Client: The target is a bacterial protein-tyrosine-phosphatase: MNLLFVCSKNRQRSPTAAHVVANDPEFADAGYEALSAGLNADSDTPLTPDLIRWADVVLVMEPGQRTRLSRRFRAHLRGKRVVCLSVPDRFEVLDPELIELLRRRLRQHLR

The starting minibinder is: QKLSAEERAEYSKEYRELQKELAAVVAKGTEAAFEEFLKELQERRKKGKISEITFRFAERQYQQRYMLWKRRQ

Consultant: Every structure and outcome here is computed, so the effects are plausible but untested by measurement.

Client: What do the binder swaps Ser12→Ala, Ile53→Gly, Gln64→Leu and Arg65→His do?

Consultant: The starting design has no reliable placement, so its contacts are unknown. The mutant is predicted to bind better and becomes the parent sequence. Leu64 rests against target Leu35 and Trp54, and the Gly53 backbone hydrogen-bonds to target Asn23, while Ala12 and His65 only graze the surface. Leucine plausibly suits that hydrophobic patch, but no swap can take sole credit.

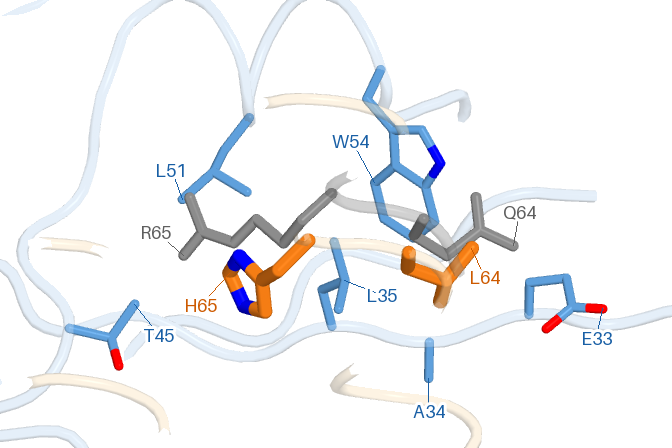
Gln64→Leu and Arg65→His near target Leu35 and Trp54, with old side chains gray, new ones orange and target residues blue. The close-ups each come from a single predicted structure, whose polar contacts are dashed; the discussion ignores those that don't recur across predictions.

Client: And Arg16→Glu, Lys20→Glu, Arg56→Thr and Leu68→Gln?

Consultant: Leu68 lies against target Trp54, and the others brush target Val93, Asp44 and Ala22/Asn23, respectively. Predicted affinity is far lower, with no dependable pose. Adding negative charge near target Asp44 or losing a hydrophobic contact could be responsible.

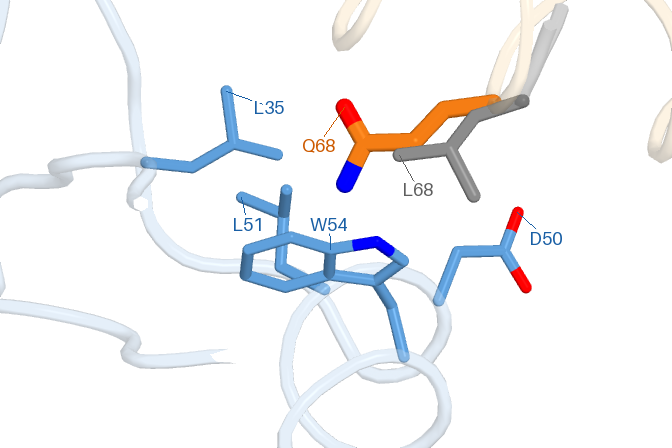
Leu68→Gln, overlaid on the parent's pose, near target Trp54.

Client: What about Gly53→Glu, Thr54→Asn, Arg60→Tyr and Gln61→Trp, all in the third helix?

Consultant: Gly53 bonds to target Asn23, Thr54 skims target His19, Arg60 forms a salt bridge with target Glu33, and Gln61 hydrogen-bonds to the target's Ala34 backbone. The mutant comes out behind in the prediction and cannot be placed reliably, perhaps because bulky aromatics replace well-matched polar groups.

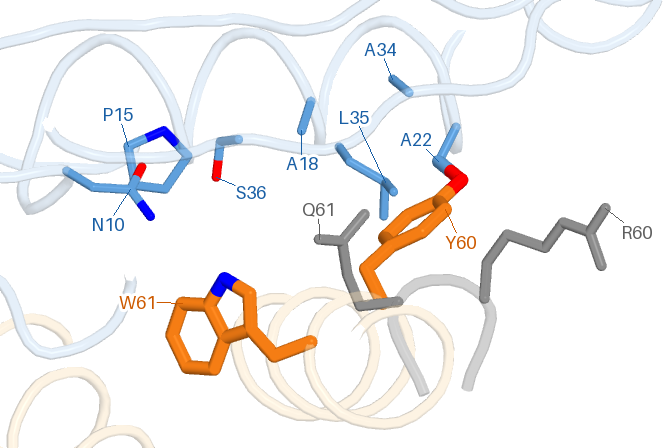
Gln61→Trp and Arg60→Tyr near target Ala34, Leu35 and Ser36.

Client: Tyr15→Phe, in the first helix?

Consultant: Tyr15 sits among target Pro15, His19, Val93 and Leu94, and hydrogen-bonds to that proline's backbone. The modelled interaction gets much stronger, making this the parent sequence. Phe15 keeps all four neighbours, and binder Tyr11 gains contact with target Leu94 and a hydrogen bond to target His19. Shedding the hydroxyl probably lets the ring settle better into this largely nonpolar site.

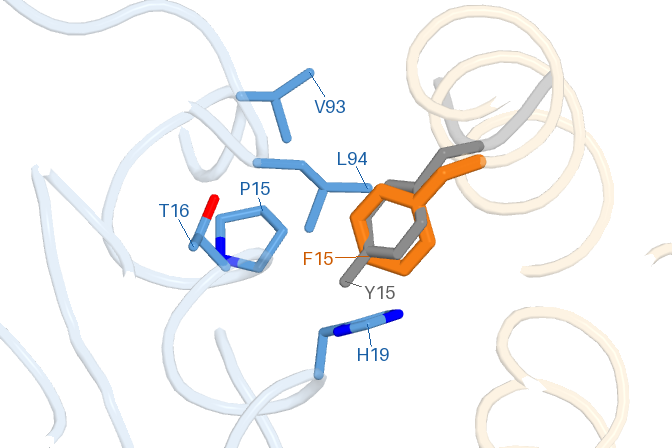
Tyr15→Phe among target Pro15, His19, Val93 and Leu94.

Client: How about Gly53→Ile, Thr54→Asp, Leu64→Gln and His65→Arg?

Consultant: Gly53 bonds to target Asn23, Thr54 has no consistent partner, Leu64 covers target Leu35 and Trp54, and His65 meets that leucine. The mutant is predicted to bind worse. Gln64 hydrogen-bonds to target Trp54, but binder residues 53, 56 and 61 lose their hydrogen bonds, which may outweigh the gain.

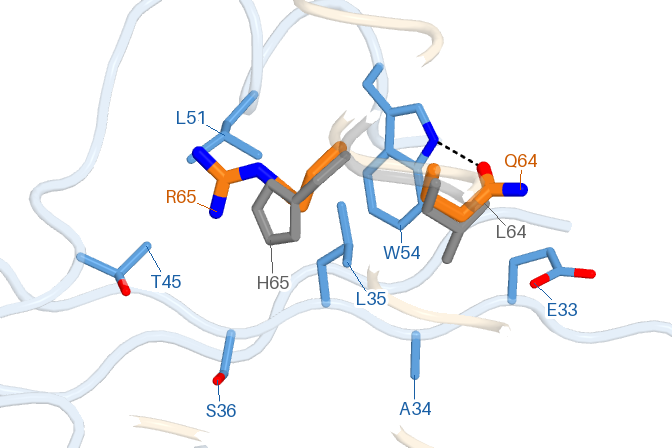
Leu64→Gln and His65→Arg near target Leu35, Leu51 and Trp54.

Client: Gln19→Asn with Thr54→Asn?

Consultant: Gln19 leans on target Pro15, while Thr54 lacks a partner. This pair comes out ahead in the prediction and is carried forward. Asn19 only brushes target Pro15, and Asn54 target His19, so the contacts don't explain the gain.

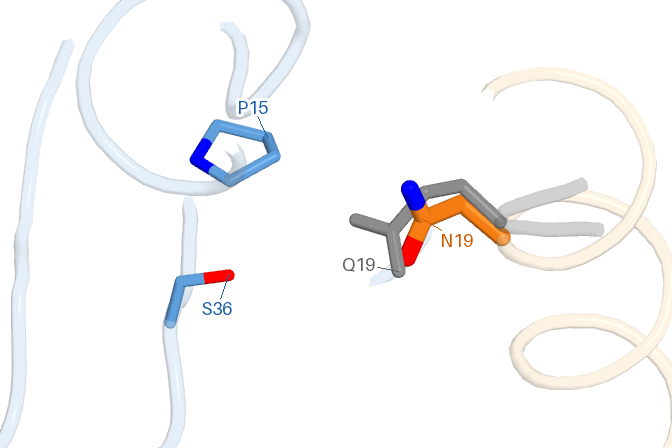
Gln19→Asn near target Pro15 and Ser36.

Client: What does Phe57→Trp do?

Consultant: Phe57 lies against Ala18, His19 and Ala22 on a target helix. Predicted affinity is higher, giving a new parent sequence. Trp57 keeps the first two contacts. Binder Asn19 now hydrogen-bonds to the target's Asn10 backbone, and binder Asn54 to target His19, so the larger ring may seat both helices more favorably.

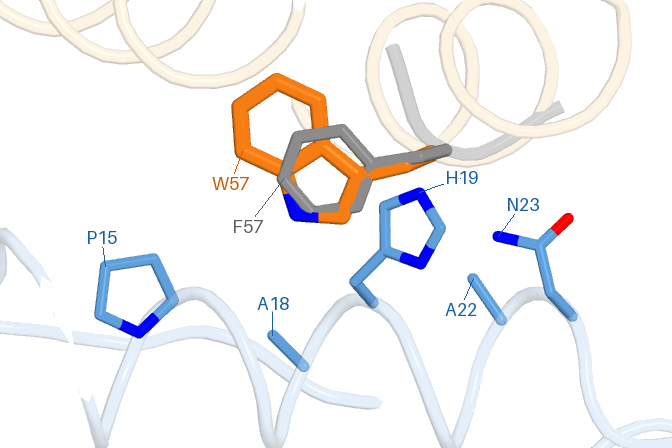
Phe57→Trp beside target Ala18, His19 and Ala22.

Client: And Arg60→Lys?

Consultant: Arg60 pairs with target Glu33. Predicted binding is about the same, so arginine stays. Lysine keeps the salt bridge, suggesting either positive side chain serves.

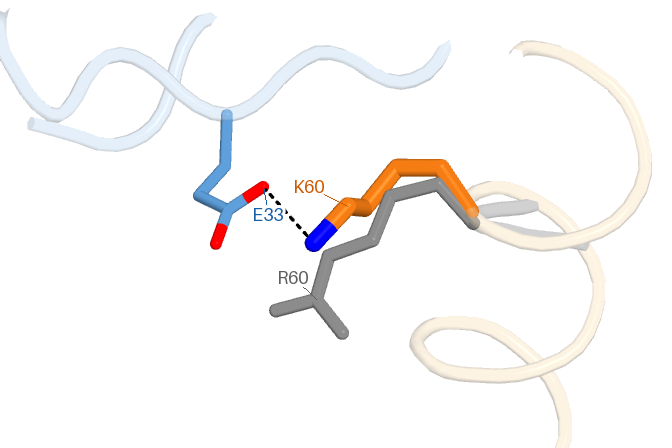
Arg60→Lys beside target Glu33.

Client: What of Asn54→His, Arg60→Tyr, Gln61→Met and Met67→Tyr?

Consultant: The first three make polar links to target His19, Glu33 and Ala34, and Met67 grazes target Trp54. The modelled interaction gets much weaker, leaving no trustworthy pose. Disturbing those links together is a likely cause.

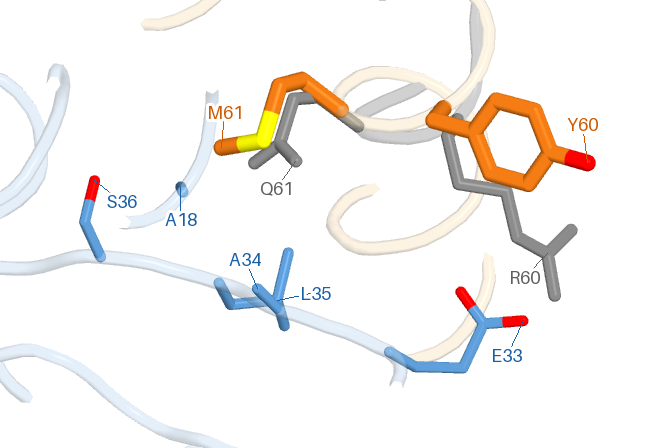
Arg60→Tyr and Gln61→Met, overlaid on the parent's pose, near target Glu33 and Ala34.

Client: Phe15→Asp and Asn19→Ser?

Consultant: Phe15 fills the site between target Pro15, His19, Val93 and Leu94, and Asn19 bonds to target Asn10. The mutant is predicted to bind far worse. Asp15 retains only target Leu94, and Ser19 loses the bond. A small, charged side chain probably cannot replace the ring's nonpolar surface.

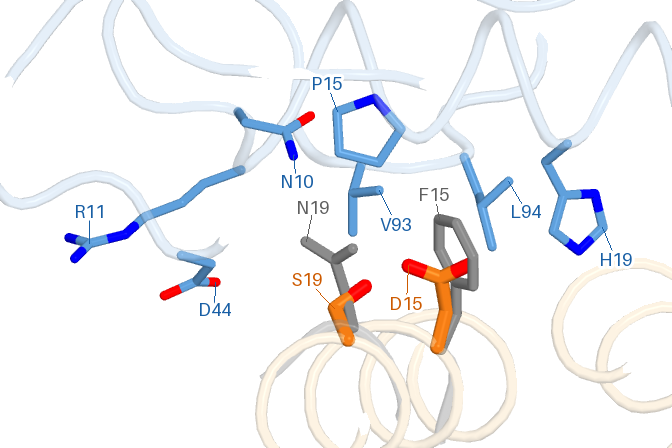
Phe15→Asp and Asn19→Ser near target Asn10, Pro15 and Leu94.

Client: Then Lys20→Tyr, Leu64→Val, His65→Tyr and Arg72→Ile?

Consultant: Lys20 skims target Asp44, Leu64 and His65 share target Leu35, Leu64 also meets target Trp54, and Arg72 pairs with target Asp50. Predicted affinity is lower. Tyr65 adds a hydrogen bond to the target's Ser36 backbone, but the salt bridge goes. Val64 keeps its partners yet may cover them less well; the cause is uncertain.

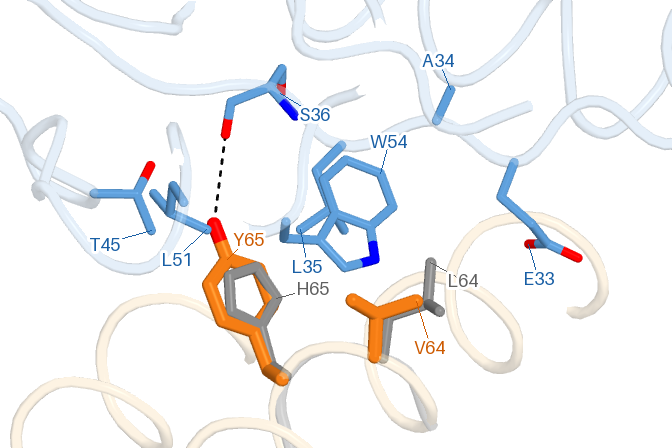
His65→Tyr and Leu64→Val near target Leu35, Ser36 and Trp54.

Client: Ala12→Ser with Arg72→Ala?

Consultant: Ala12 brushes target Val93 and Leu94, and Arg72 has its salt bridge. The prediction is essentially level, so the parent sequence stands. Ser12 hydrogen-bonds to the target's Val93 backbone while the bridge disappears. These changes may cancel, or both may matter little.

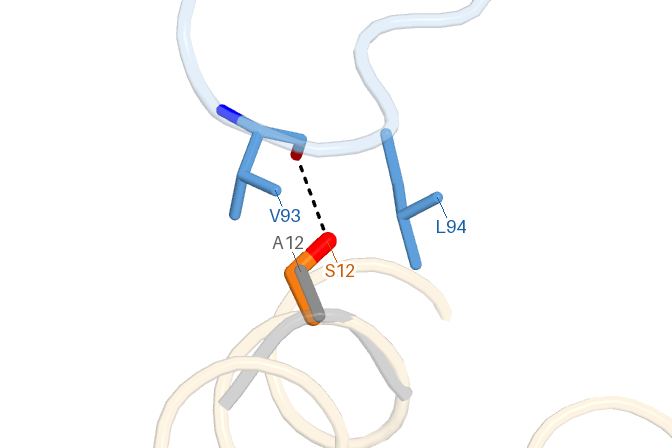
Ala12→Ser beside target Val93 and Leu94.

Client: What about Arg72→Val alone?

Consultant: This replaces the partner of target Asp50 near the binder's end. Predicted affinity hardly moves, and arginine stays. Valine scarcely reaches the aspartate, so that salt bridge appears dispensable.

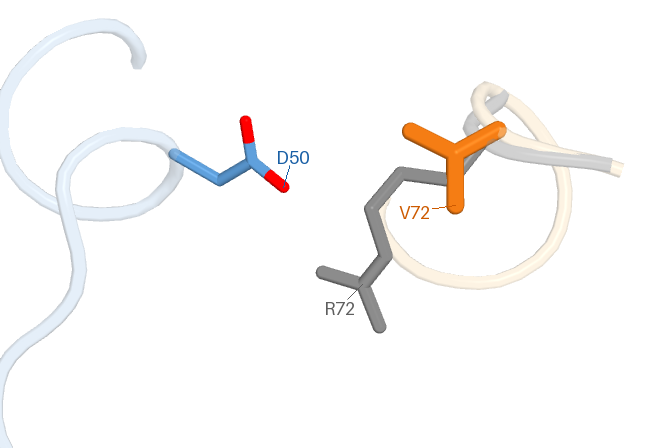
Arg72→Val near target Asp50.

Client: Arg8→Lys, Ala23→Val, Val26→Leu and Gln61→Leu?

Consultant: Arg8 grazes target Pro96, Ala23 sits against target Asp44, Val26 has no regular partner, and Gln61 bonds to target Ala34. The mutant falls far behind in the prediction, without a reliable placement. Leucine's side chain cannot make that hydrogen bond, and Val23 might crowd the target.

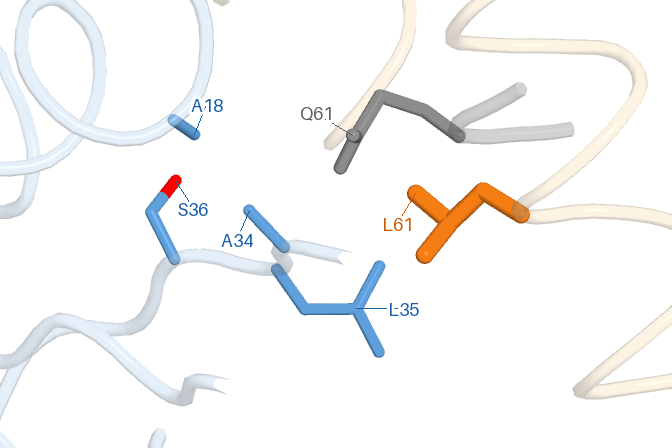
Gln61→Leu near target Ala34 and Leu35.

Client: And Phe15→Val, Val26→Leu, Gln61→Arg and Leu68→Phe?

Consultant: Phe15 occupies the site by target Pro15, Val26 is unengaged, Gln61 holds target Ala34, and Leu68 meets target Trp54. The modelled interaction gets far weaker. Phe68 reaches more neighbours and Arg61 bonds to target Thr45 instead, but Val15 keeps only target Leu94. Valine is hydrophobic yet probably too small here.

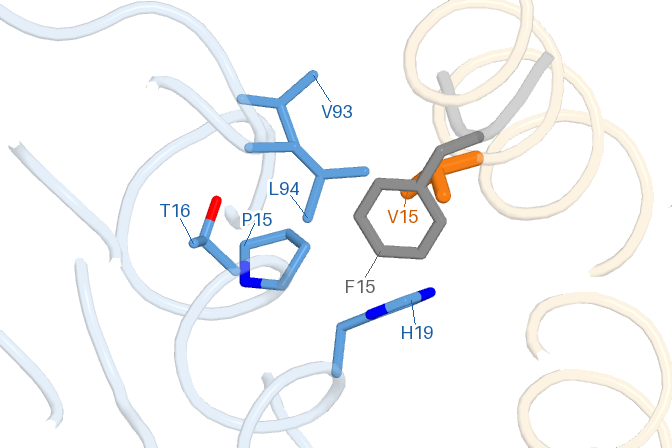
Phe15→Val near target Pro15, His19, Val93 and Leu94.

Client: Tyr11→Lys with Arg72→Met?

Consultant: Tyr11 bonds to target His19 and touches target Leu94, while Arg72 pairs with target Asp50. Predicted binding is comparable, and neither swap is kept. Lys11 still meets the leucine, and Met72 the aspartate. The binder's Gly53 backbone now bonds to target His19, possibly compensating.

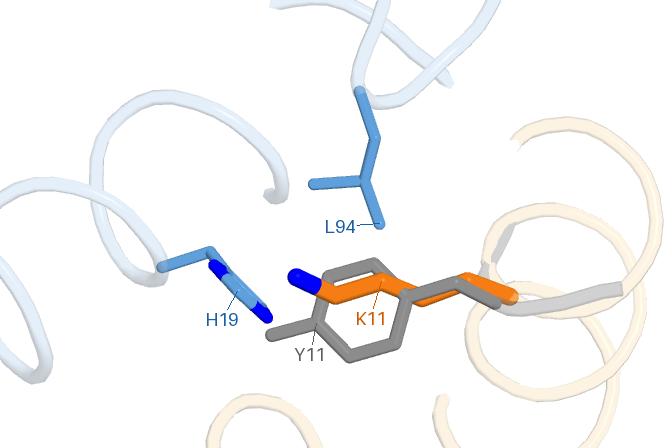
Tyr11→Lys near target His19 and Leu94.

Client: Arg72→Lys?

Consultant: Again the old partner is target Asp50. The mutant ties with the parent sequence in the prediction, so arginine remains. Lysine preserves the salt bridge at an apparently tolerant position.

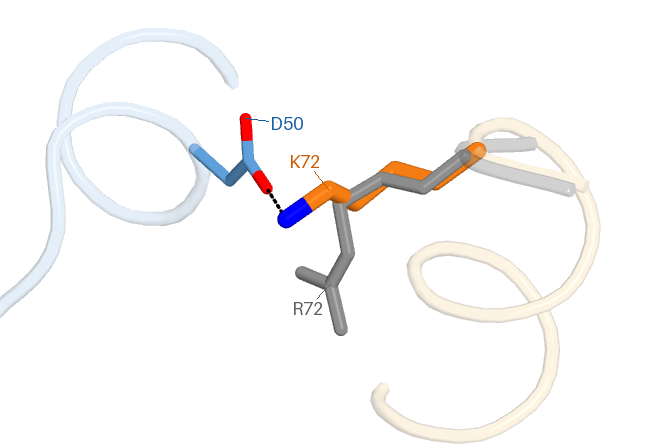
Arg72→Lys beside target Asp50.

Client: What does Gly53→Thr do?

Consultant: Gly53 bonds to target Asn23 through its backbone. The modelled interaction is much the same, so glycine stays. Threonine keeps that bond and adds contact with the asparagine, perhaps offset by losses elsewhere, including binder Arg56's bond to it.

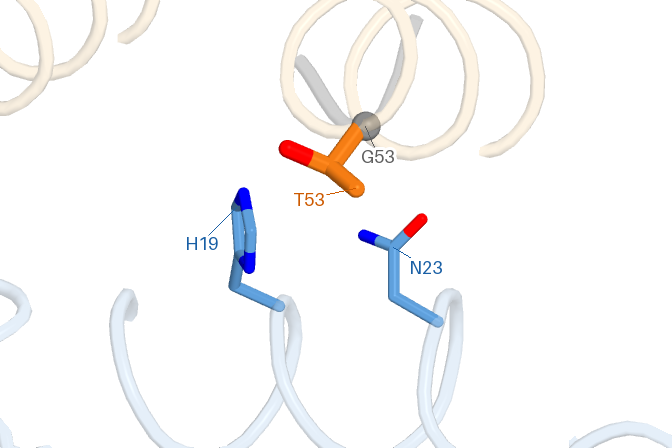
Gly53→Thr near target His19 and Asn23.

Client: And Lys20→Met?

Consultant: Lys20 only skims target Asp44. Predicted affinity is virtually unchanged, and lysine stays. Methionine is just as peripheral, suggesting the positive charge contributes little.

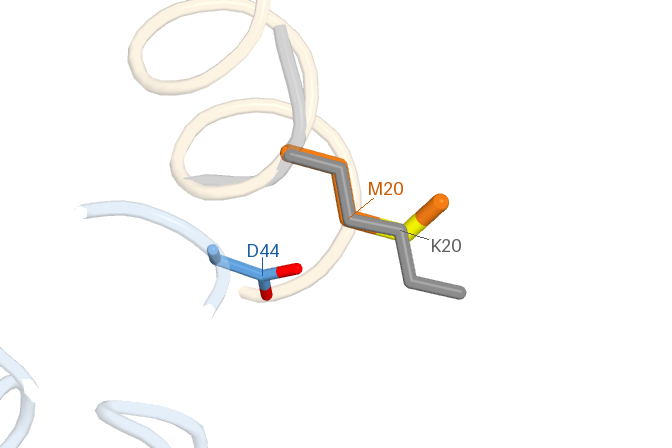
Lys20→Met near target Asp44.

Client: Which design is best overall?

Consultant: The parent sequence established by Phe57→Trp, predicted to bind far better than the start, with a confidently modelled interface: QKLSAEERAEYAKEFRELNKELAAVVAKGTEAAFEEFLKELQERRKKGKISEGNFRWAERQYQLHYMLWKRRQ

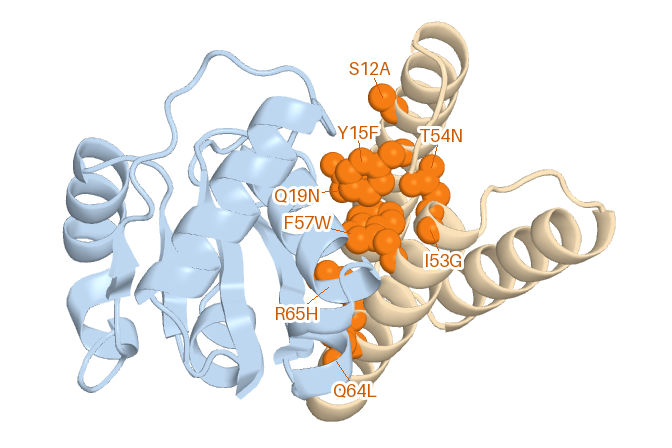
The final complex, with target pale blue, binder pale orange and side chains that differ from the start as orange spheres.

Client: What does this target want from a binder?

Consultant: The predictions favor nonpolar anchors: binder Phe15 among target Pro15, His19, Val93 and Leu94, and binder Trp57 against target Ala18 and His19. Single swaps support both. Binder Leu64 and Leu68 cover the patch around target Trp54, though that evidence comes from combined swaps.

Around these, the predictions favor polar partners: a positive residue at binder position 60 for target Glu33, binder Gln61 and Asn19 for the target's Ala34 and Asn10 backbones, binder Asn54 for target His19, and a backbone bond from binder Gly53 or Thr53 to target Asn23. Binder positions 20 and 72 look flexible.

They argue against tyrosine or small side chains at binder position 15 and, less certainly, against making the leucines polar or replacing Gln61. Extra hydrogen bonds alone do not ensure higher predicted affinity.